Designing a nanobody against a Roseburia rhodanese-like protein

The starting design is a 117-residue nanobody (VHH) that sits against helices and loops of its target, a rhodanese-like domain-containing protein from Roseburia.

Target sequence: MMEKEQMYGFEMIHMKDIQDIMKRERCMVVDLRDNESFRKDHFAGAKNFPFFYFEEWKNEIPQNVSLILYCEHGNQSMLAARKLRRRRGKIYTVMGGYRRKEKD

Starting nanobody: EVQLVESGGGLVQTGGSLRLSCTASGSLLSIIFMGWYRQVPGTQYELVAGIFLSGRTYYEDSVKGRFTISRDNAKNTLYLQMNSLKPEDTGMYYCAGLNRRSDEFSWGQGTQVTVSS

Computed backbone of the complex, before any changes:
Amino acid sequence: MMEKEQMYGFEMIHMKDIQDIMKRERCMVVDLRDNESFRKDHFAGAKNFPFFYFEEWKNEIPQNVSLILYCEHGNQSMLAARKLRRRRGKIYTVMGGYRRKEKD
Amino acid sequence: EVQLVESGGGLVQTGGSLRLSCTASGSLLSIIFMGWYRQVPGTQYELVAGIFLSGRTYYEDSVKGRFTISRDNAKNTLYLQMNSLKPEDTGMYYCAGLNRRSDEFSWGQGTQVTVSS
Repeated sequence: MMEKEQMYGFEMIHMKDIQDIMKRERCMVVDLRDNESFRKDHFAGAKNFPFFYFEEWKNEIPQNVSLILYCEHGNQSMLAARKLRRRRGKIYTVMGGYRRKEKD
Repeated sequence: EVQLVESGGGLVQTGGSLRLSCTASGSLLSIIFMGWYRQVPGTQYELVAGIFLSGRTYYEDSVKGRFTISRDNAKNTLYLQMNSLKPEDTGMYYCAGLNRRSDEFSWGQGTQVTVSS
């Protein structure tokens, strides 16, 4: 694991890595998709903070936990991570966004 | 604002190769993450491959081992070498980059890749 990416504000991970991170760190999993997408299916235990309302909720995220951010396609989670980079704790983004269990 | 222009798409037979290029109007050193997204008609966009300024790369599972992303900072160009192409690789390929100064993504216009059987 390269700490170099954290200097850019986040580390990119796969959806399958979330559980391992949750076991070793106090984390908040954040679903940045719209509420409709969240209600249809989401990572168990995720909290829905739609990216569209980022400016409204950005200061309501706990400062002292690691964040695991995912969105629909992976780009909005990186944008959110950049805007949150001065907060304490690590930020992880999910490559390619939320994947509804691929074929499995 | 950084502008991105893709090229290198085209028609190729199954098993063939293509090399996509994405040239930036400014320095790639200001872009901390660049990636290739694709969209098959009727489907959602998906991130196919990405590369950080550090050189670390990421690949979607279906292309791993077949596609290689690279960046040439001197030429301000991102490449995607696509080998062993399959019909399911058909789609519009977009170059995208996260600018560290503006904290915004820039997107290209897309280049079509069509893989025939």

Residues are numbered sequentially along each chain, not by an antibody scheme. The nanobody's CDR1 and CDR2 loops cover the target's Glu5, Tyr8, Phe10 and Met12. CDR3 reaches the target helix carrying Asn75, Met78, Leu79 and Arg82, while the framework meets target His73, Met95 and Gly96.

All structures and mutation effects here come from computer prediction, not measurement. Each mutant is built on and compared with the template, meaning the best design so far.

1. What happens on changing the binder's phenylalanine 105 to valine? The mutant ranks far worse and is dropped. In the template, this CDR3 ring rests on target Asn75, Met78 and Leu79, whereas the mutant has no reliable pose. Valine is also hydrophobic, but probably too short to cover that patch.

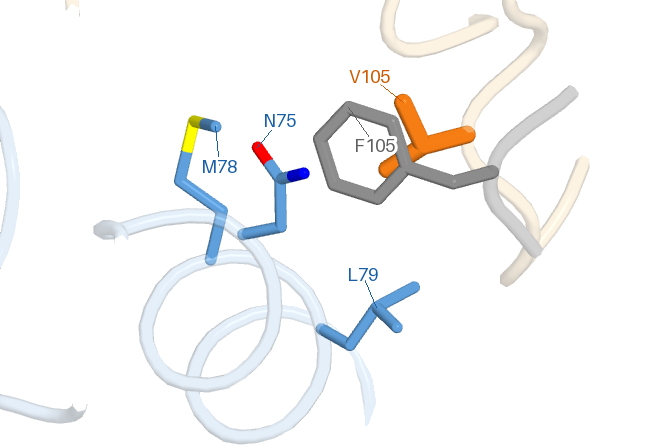
Phenylalanine 105 to valine near target Asn75, Met78 and Leu79, with the old side chain gray, the new one orange and target residues blue. Here and below, any dashes link polar atoms that lie close in one sampled model; some don't hold up in repeat predictions, and the text doesn't count them.

2. How does the binder fare with phenylalanine 33 to tyrosine, tyrosine 59 to phenylalanine, aspartate 103 to alanine and phenylalanine 105 to leucine? It underperforms badly in silico and is discarded. No dependable pose emerges. Alanine cannot keep Asp103's salt bridges to target Arg82 and Arg85, and the rings facing target Met78 change too, so no single cause stands out.

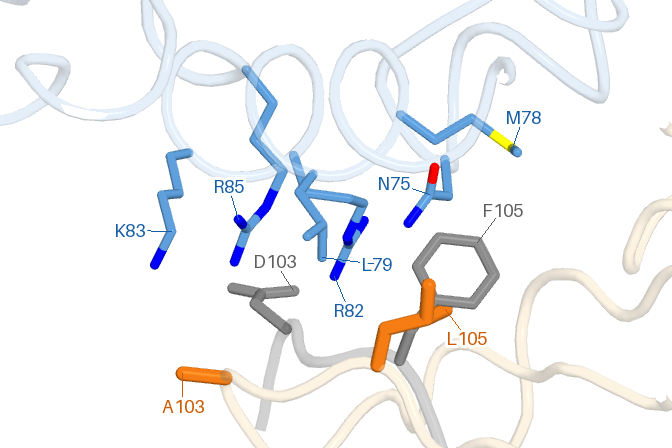
Phenylalanine 105 to leucine and aspartate 103 to alanine on the template's pose, near target Asn75, Met78, Leu79, Arg82 and Arg85.

3. What about the binder's aspartate 103 to glutamine alone? Predicted binding is sharply reduced, and the template stays. The aspartate pairs with target Arg82 and Arg85, while the mutant cannot be placed with confidence. Glutamine is polar but neutral, which suggests that these arginines call for a negative charge.

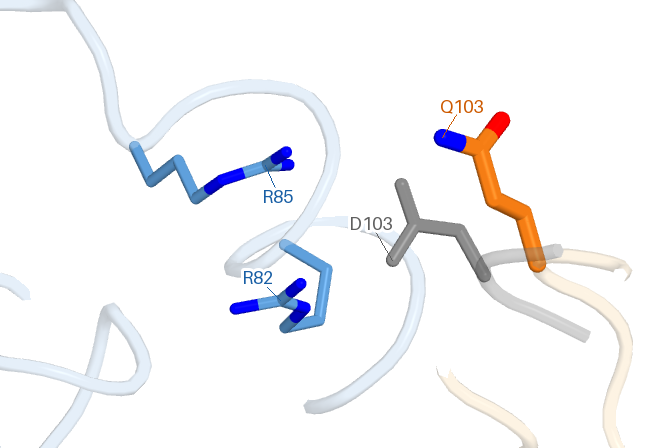
Aspartate 103 to glutamine on the template's pose, beside target Arg82 and Arg85.

4. And the binder's phenylalanine 105 to leucine by itself? It comes out behind in the prediction and is not kept. Leucine holds target Met78 but loses Asn75 and Leu79. Binder Ser102 gains a backbone hydrogen bond to target Arg82, but some packing elsewhere disappears. Leucine costs less than valine, consistent with a site that rewards a large hydrophobic surface.

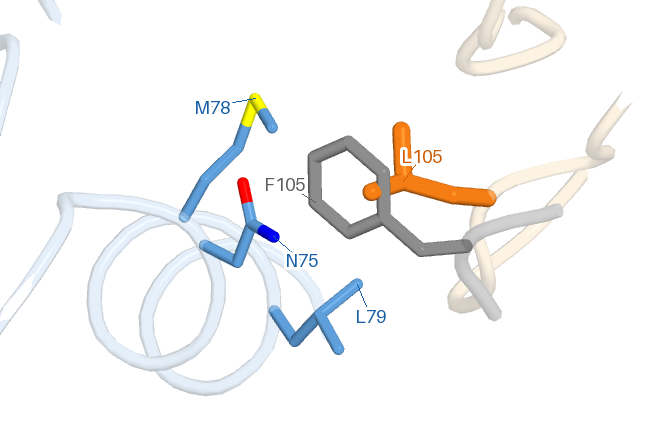
Leucine replacing phenylalanine 105, near target Asn75, Met78 and Leu79.

5. What does changing the binder's tyrosine 58 to methionine do? The mutant outperforms the template in silico and replaces it. In CDR2, tyrosine lies against target Met12 and Met95 and hydrogen-bonds to the Met12 backbone. Methionine gives up that bond but adds target Ile13 and His14. Its flexible chain may fit this surface better, despite slightly less framework packing.

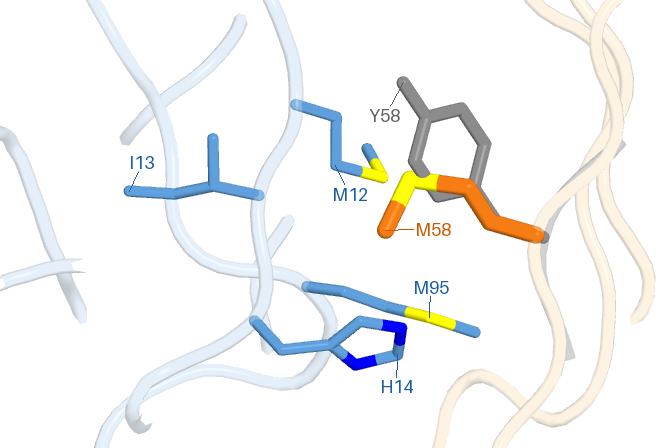
Tyrosine 58 to methionine among target Met12, Ile13, His14 and Met95.

6. How does the binder respond to phenylalanine 52 to histidine? Predicted binding is essentially unchanged, so phenylalanine stays. Histidine preserves the CDR2 contacts with target Glu5, Phe10 and Met12 and adds Tyr8, while binder Met58 loses target Ile13. A smaller, more polar ring seems to serve about as well.

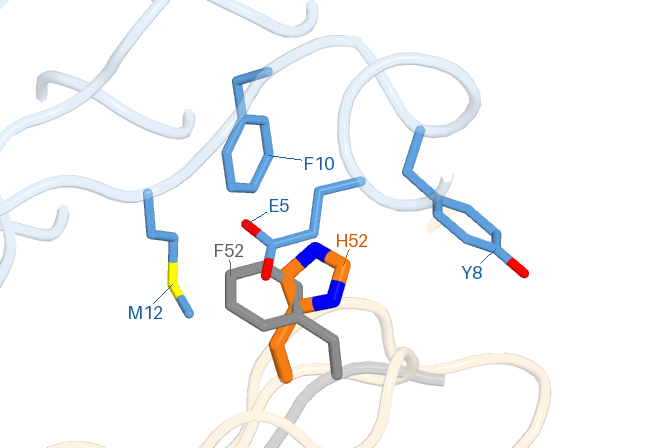
Phenylalanine 52 to histidine near target Glu5, Tyr8, Phe10 and Met12.

7. What follows from changing the binder's aspartate 103 to tyrosine? The mutant falls far behind in the prediction and is set aside. It has no trustworthy pose, and a neutral ring cannot form the salt bridges to target Arg82 and Arg85. As with glutamine, lost charge is the likely explanation.

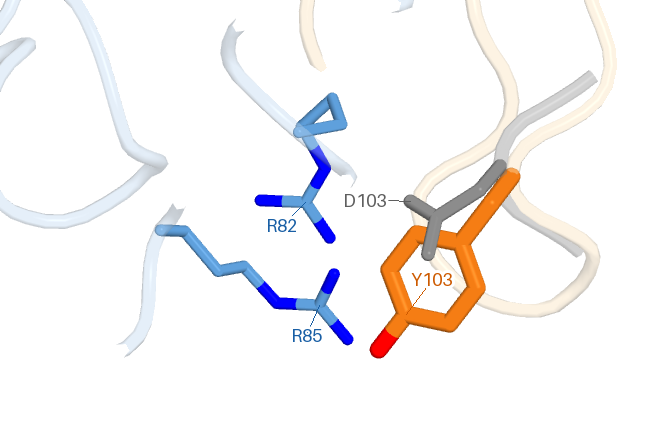
Aspartate 103 to tyrosine on the template's pose, beside target Arg82 and Arg85.

8. What if the binder takes phenylalanine 52 to isoleucine, leucine 53 to threonine, arginine 56 to lysine and aspartate 103 to serine? This set is expected to hurt greatly and is dropped. Its pose is uncertain. In the template, Leu53 touches target Tyr8, and Arg56 forms a salt bridge with target Glu5 and a hydrogen bond to the Met12 backbone. Losing the charge at binder position 103 could suffice, so the CDR2 mutations cannot be judged.

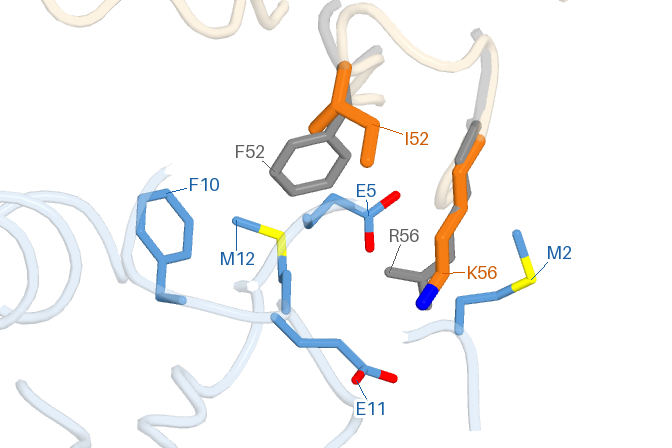
Phenylalanine 52 to isoleucine and arginine 56 to lysine on the template's pose, near target Glu5, Phe10, Glu11 and Met12.

9. Where does the binder land with phenylalanine 52 to leucine, leucine 53 to methionine, aspartate 103 to valine and phenylalanine 105 to tyrosine? It ranks much worse, and the template stands. No convincing pose is found. The CDR2 swaps stay hydrophobic, but valine removes the partner of target Arg82 and Arg85, and tyrosine adds a hydroxyl to the ring facing target Met78. Their separate effects are unknown.

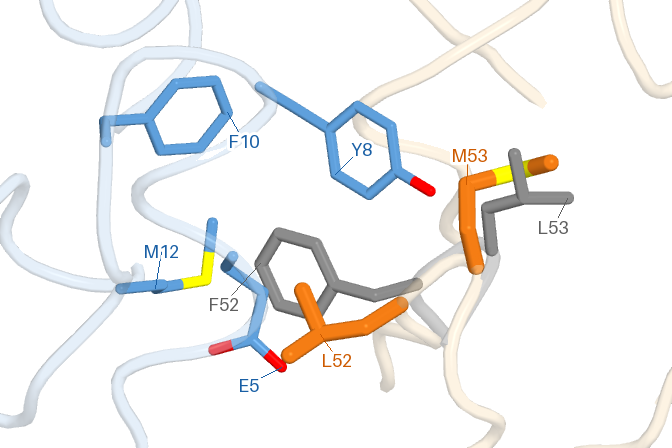
Phenylalanine 52 to leucine and leucine 53 to methionine on the template's pose, near target Glu5, Tyr8, Phe10 and Met12.

10. What comes of the binder's isoleucine 32 to leucine, phenylalanine 33 to proline, tyrosine 59 to lysine and leucine 98 to asparagine? Predicted binding drops steeply, and none is retained. The mutant lacks a settled pose. Proline removes a ring from target Met12 and Met78 and may distort CDR1, while asparagine puts a polar group where leucine meets target Phe10. Either could contribute.

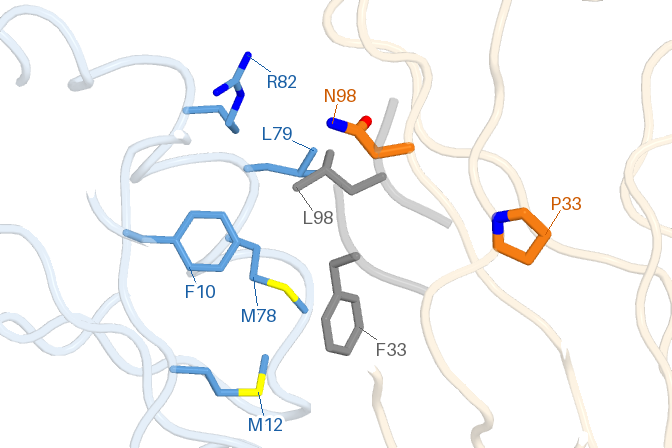
Leucine 98 to asparagine and phenylalanine 33 to proline on the template's pose, near target Phe10, Met12, Met78, Leu79 and Arg82.

11. What is the effect of the binder's leucine 28 to methionine? It ranks better, and this mutant becomes the template. Neither side chain at this CDR1 position touches the target consistently, so contacts do not explain the gain.

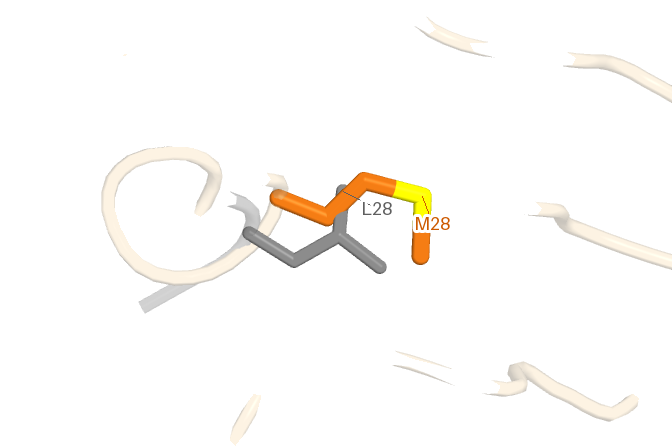
Leucine 28 to methionine, with no target residue close enough to draw.

12. How do the binder's serine 54 to histidine, methionine 58 to tyrosine, leucine 98 to methionine and phenylalanine 105 to leucine do together? They underperform by a wide margin in silico and are discarded. His54 gains a hydrogen bond to target Tyr8, but Tyr58 retains only target Met95, Met98 loses target Phe10, and Leu105 keeps only target Met78. Binder Asp103 also loses its bridge to target Arg82. Tyr58 and Leu105 each trailed in earlier single comparisons, so both plausibly contribute.

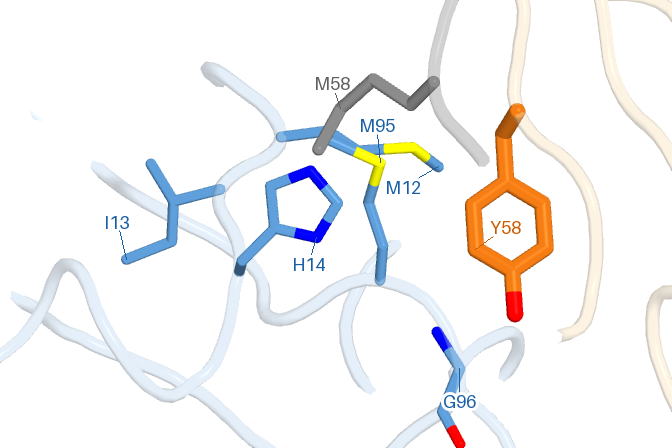
Methionine 58 to tyrosine near target Met12, Ile13, His14, Met95 and Gly96.

13. What about the binder's isoleucine 32 to leucine, serine 54 to threonine, arginine 100 to methionine and glutamate 104 to serine? The mutant comes out ahead in the prediction and is the new template. Leu32 keeps target Tyr8 and trades Arg82 for Phe10. Thr54 and Met100 now also meet target Tyr8, with Met100 preserving the backbone hydrogen bond to target Arg82. Ser104, like the glutamate, only grazes target Leu79, and binder Tyr37 gains a hydrogen bond to the target's His73 backbone. Fuller burial of the target's Tyr8 ring may help, though no mutation can be credited alone.

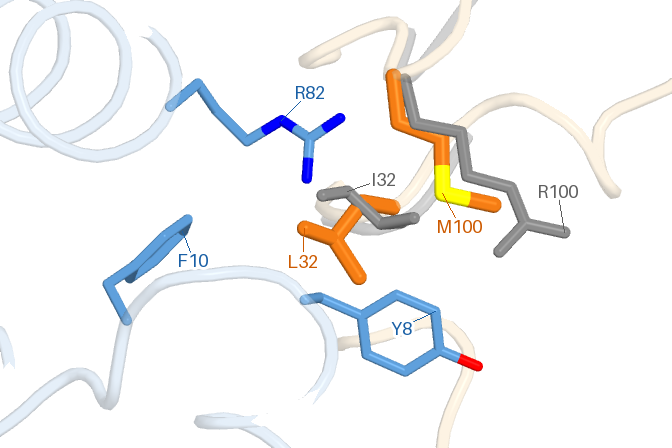
Isoleucine 32 to leucine and arginine 100 to methionine near target Tyr8, Phe10 and Arg82.

14. Does changing the binder's leucine 29 to phenylalanine matter? The mutant ranks about level with the template and is not adopted. This CDR1 position makes no lasting target contact either way, so the ring probably has nothing to grip.

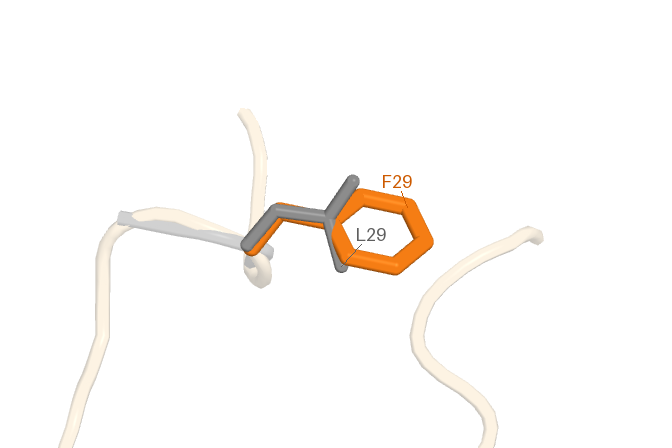
Leucine 29 to phenylalanine, with no target residue near enough to show.

15. What happens with the binder's methionine 58 to histidine, tyrosine 59 to leucine, leucine 98 to glutamine and phenylalanine 105 to tyrosine? Predicted binding is greatly reduced, so the template remains. The mutant cannot be positioned reliably. Three of these mutations bring polar groups to side chains that cover target Phe10, Met12, Met78 and Met95. Burying such groups may be costly, though none is tested alone.

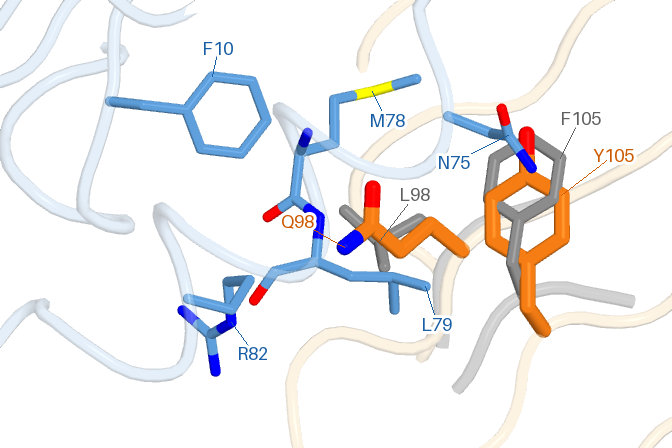
Leucine 98 to glutamine and phenylalanine 105 to tyrosine on the template's pose, near target Phe10, Asn75, Met78, Leu79 and Arg82.

16. How does the binder fare with leucine 32 to tryptophan, phenylalanine 33 to methionine, leucine 98 to phenylalanine and aspartate 103 to alanine? It ranks far below the template and is dropped. There is no firm pose. Two larger rings might crowd target Phe10, but losing the salt bridges to target Arg82 and Arg85 could explain the result by itself.

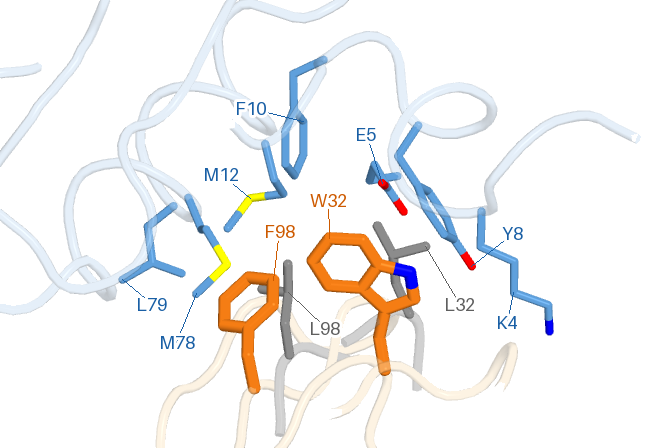
Leucine 98 to phenylalanine and leucine 32 to tryptophan near target Tyr8, Phe10, Met12, Met78 and Leu79.

17. What does the binder's phenylalanine 52 to methionine do? It performs much like the template in silico and is not carried forward. Methionine keeps target Glu5 and Phe10 but loses Met12. Together with the histidine mutant, this suggests a tolerant site that needs no ring.

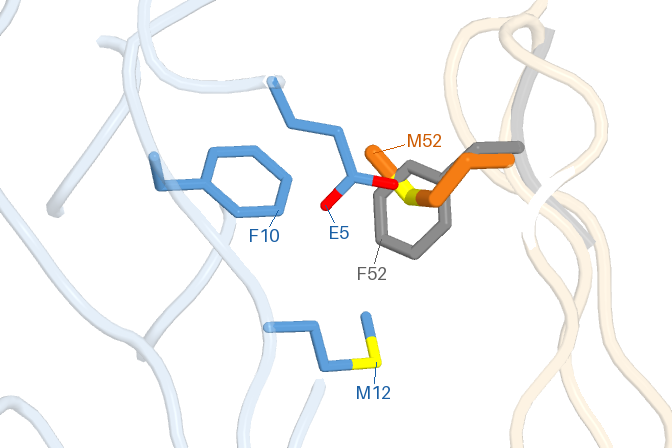
Phenylalanine 52 to methionine near target Glu5, Phe10 and Met12.

18. And the binder's leucine 98 to valine? This mutation is expected to hurt, so leucine stays. Leucine spans target Phe10 and Met78 from CDR3, whereas the shorter valine reaches only Met78. A hydrogen bond from binder Gln44 to target Glu72 and a salt bridge from binder Glu60 to target Arg99 appear, but apparently do not compensate.

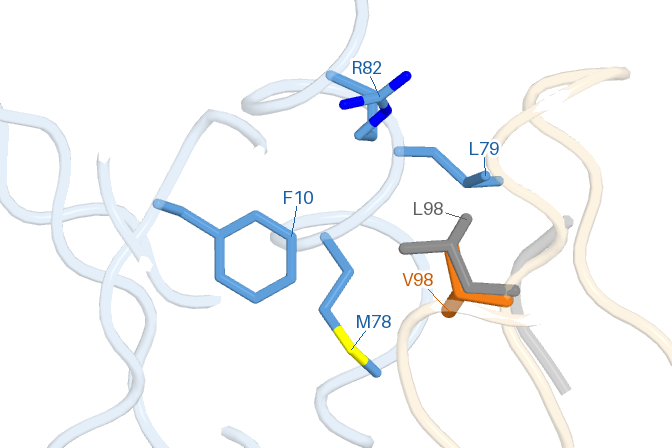
Leucine 98 to valine near target Phe10, Met78, Leu79 and Arg82.

19. What results from the binder's serine 30 to aspartate? Predicted binding barely moves, and the template is kept. Neither residue engages the target steadily from this CDR1 position, so the added charge seems to find no partner.

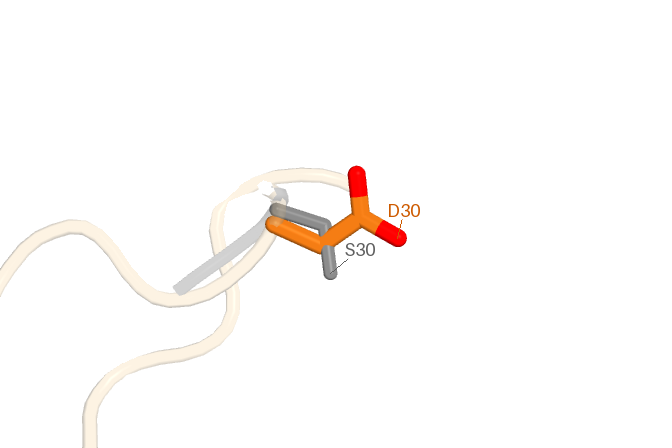
Serine 30 to aspartate, with no target residue close enough to draw.

The best design overall is mutant 13, which carries Met28, Leu32, Thr54, Met58, Met100 and Ser104. It ranks far better than the start, and its interface is predicted with confidence.

Final nanobody: EVQLVESGGGLVQTGGSLRLSCTASGSMLSILFMGWYRQVPGTQYELVAGIFLTGRTMYEDSVKGRFTISRDNAKNTLYLQMNSLKPEDTGMYYCAGLNMRSDSFSWGQGTQVTVSS

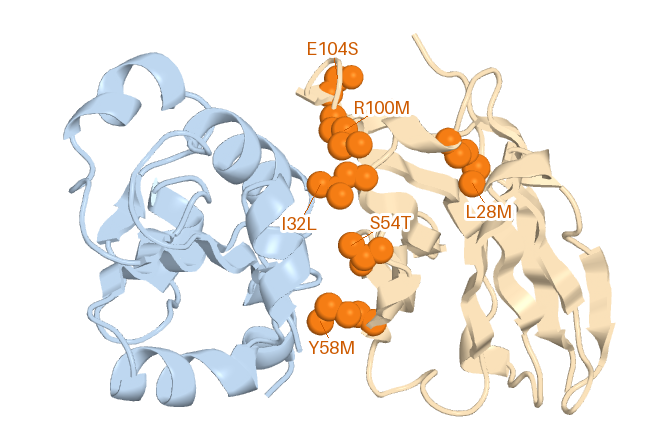
The final complex, with the target pale blue, the binder pale orange and the side chains that differ from the start as orange spheres.

The predictions favor a binder that combines hydrophobic coverage with a well-placed negative charge. Aspartate at binder position 103 pairs with target Arg82 and Arg85, and every mutant lacking it ranks far worse. Target Asn75, Met78 and Leu79 favor phenylalanine at 105 over smaller aliphatic residues. Target Phe10 and Met78 favor the reach of leucine at 98, and target Met12, Ile13, His14 and Met95 favor flexible methionine over tyrosine at 58.

The binder's Leu32, Thr54 and Met100 around target Tyr8 are supported only as a group, together with Ser104, and the benefit of Met28 is unexplained. Binder Phe33, Arg56 and the framework contacts with target His73 persist but are never tested alone. Binder positions 29, 30 and 52 tolerate the substitutions tried. The predictions argue against neutralizing position 103 or shortening 98 or 105 and, less directly, against putting several polar groups on the hydrophobic patch at once.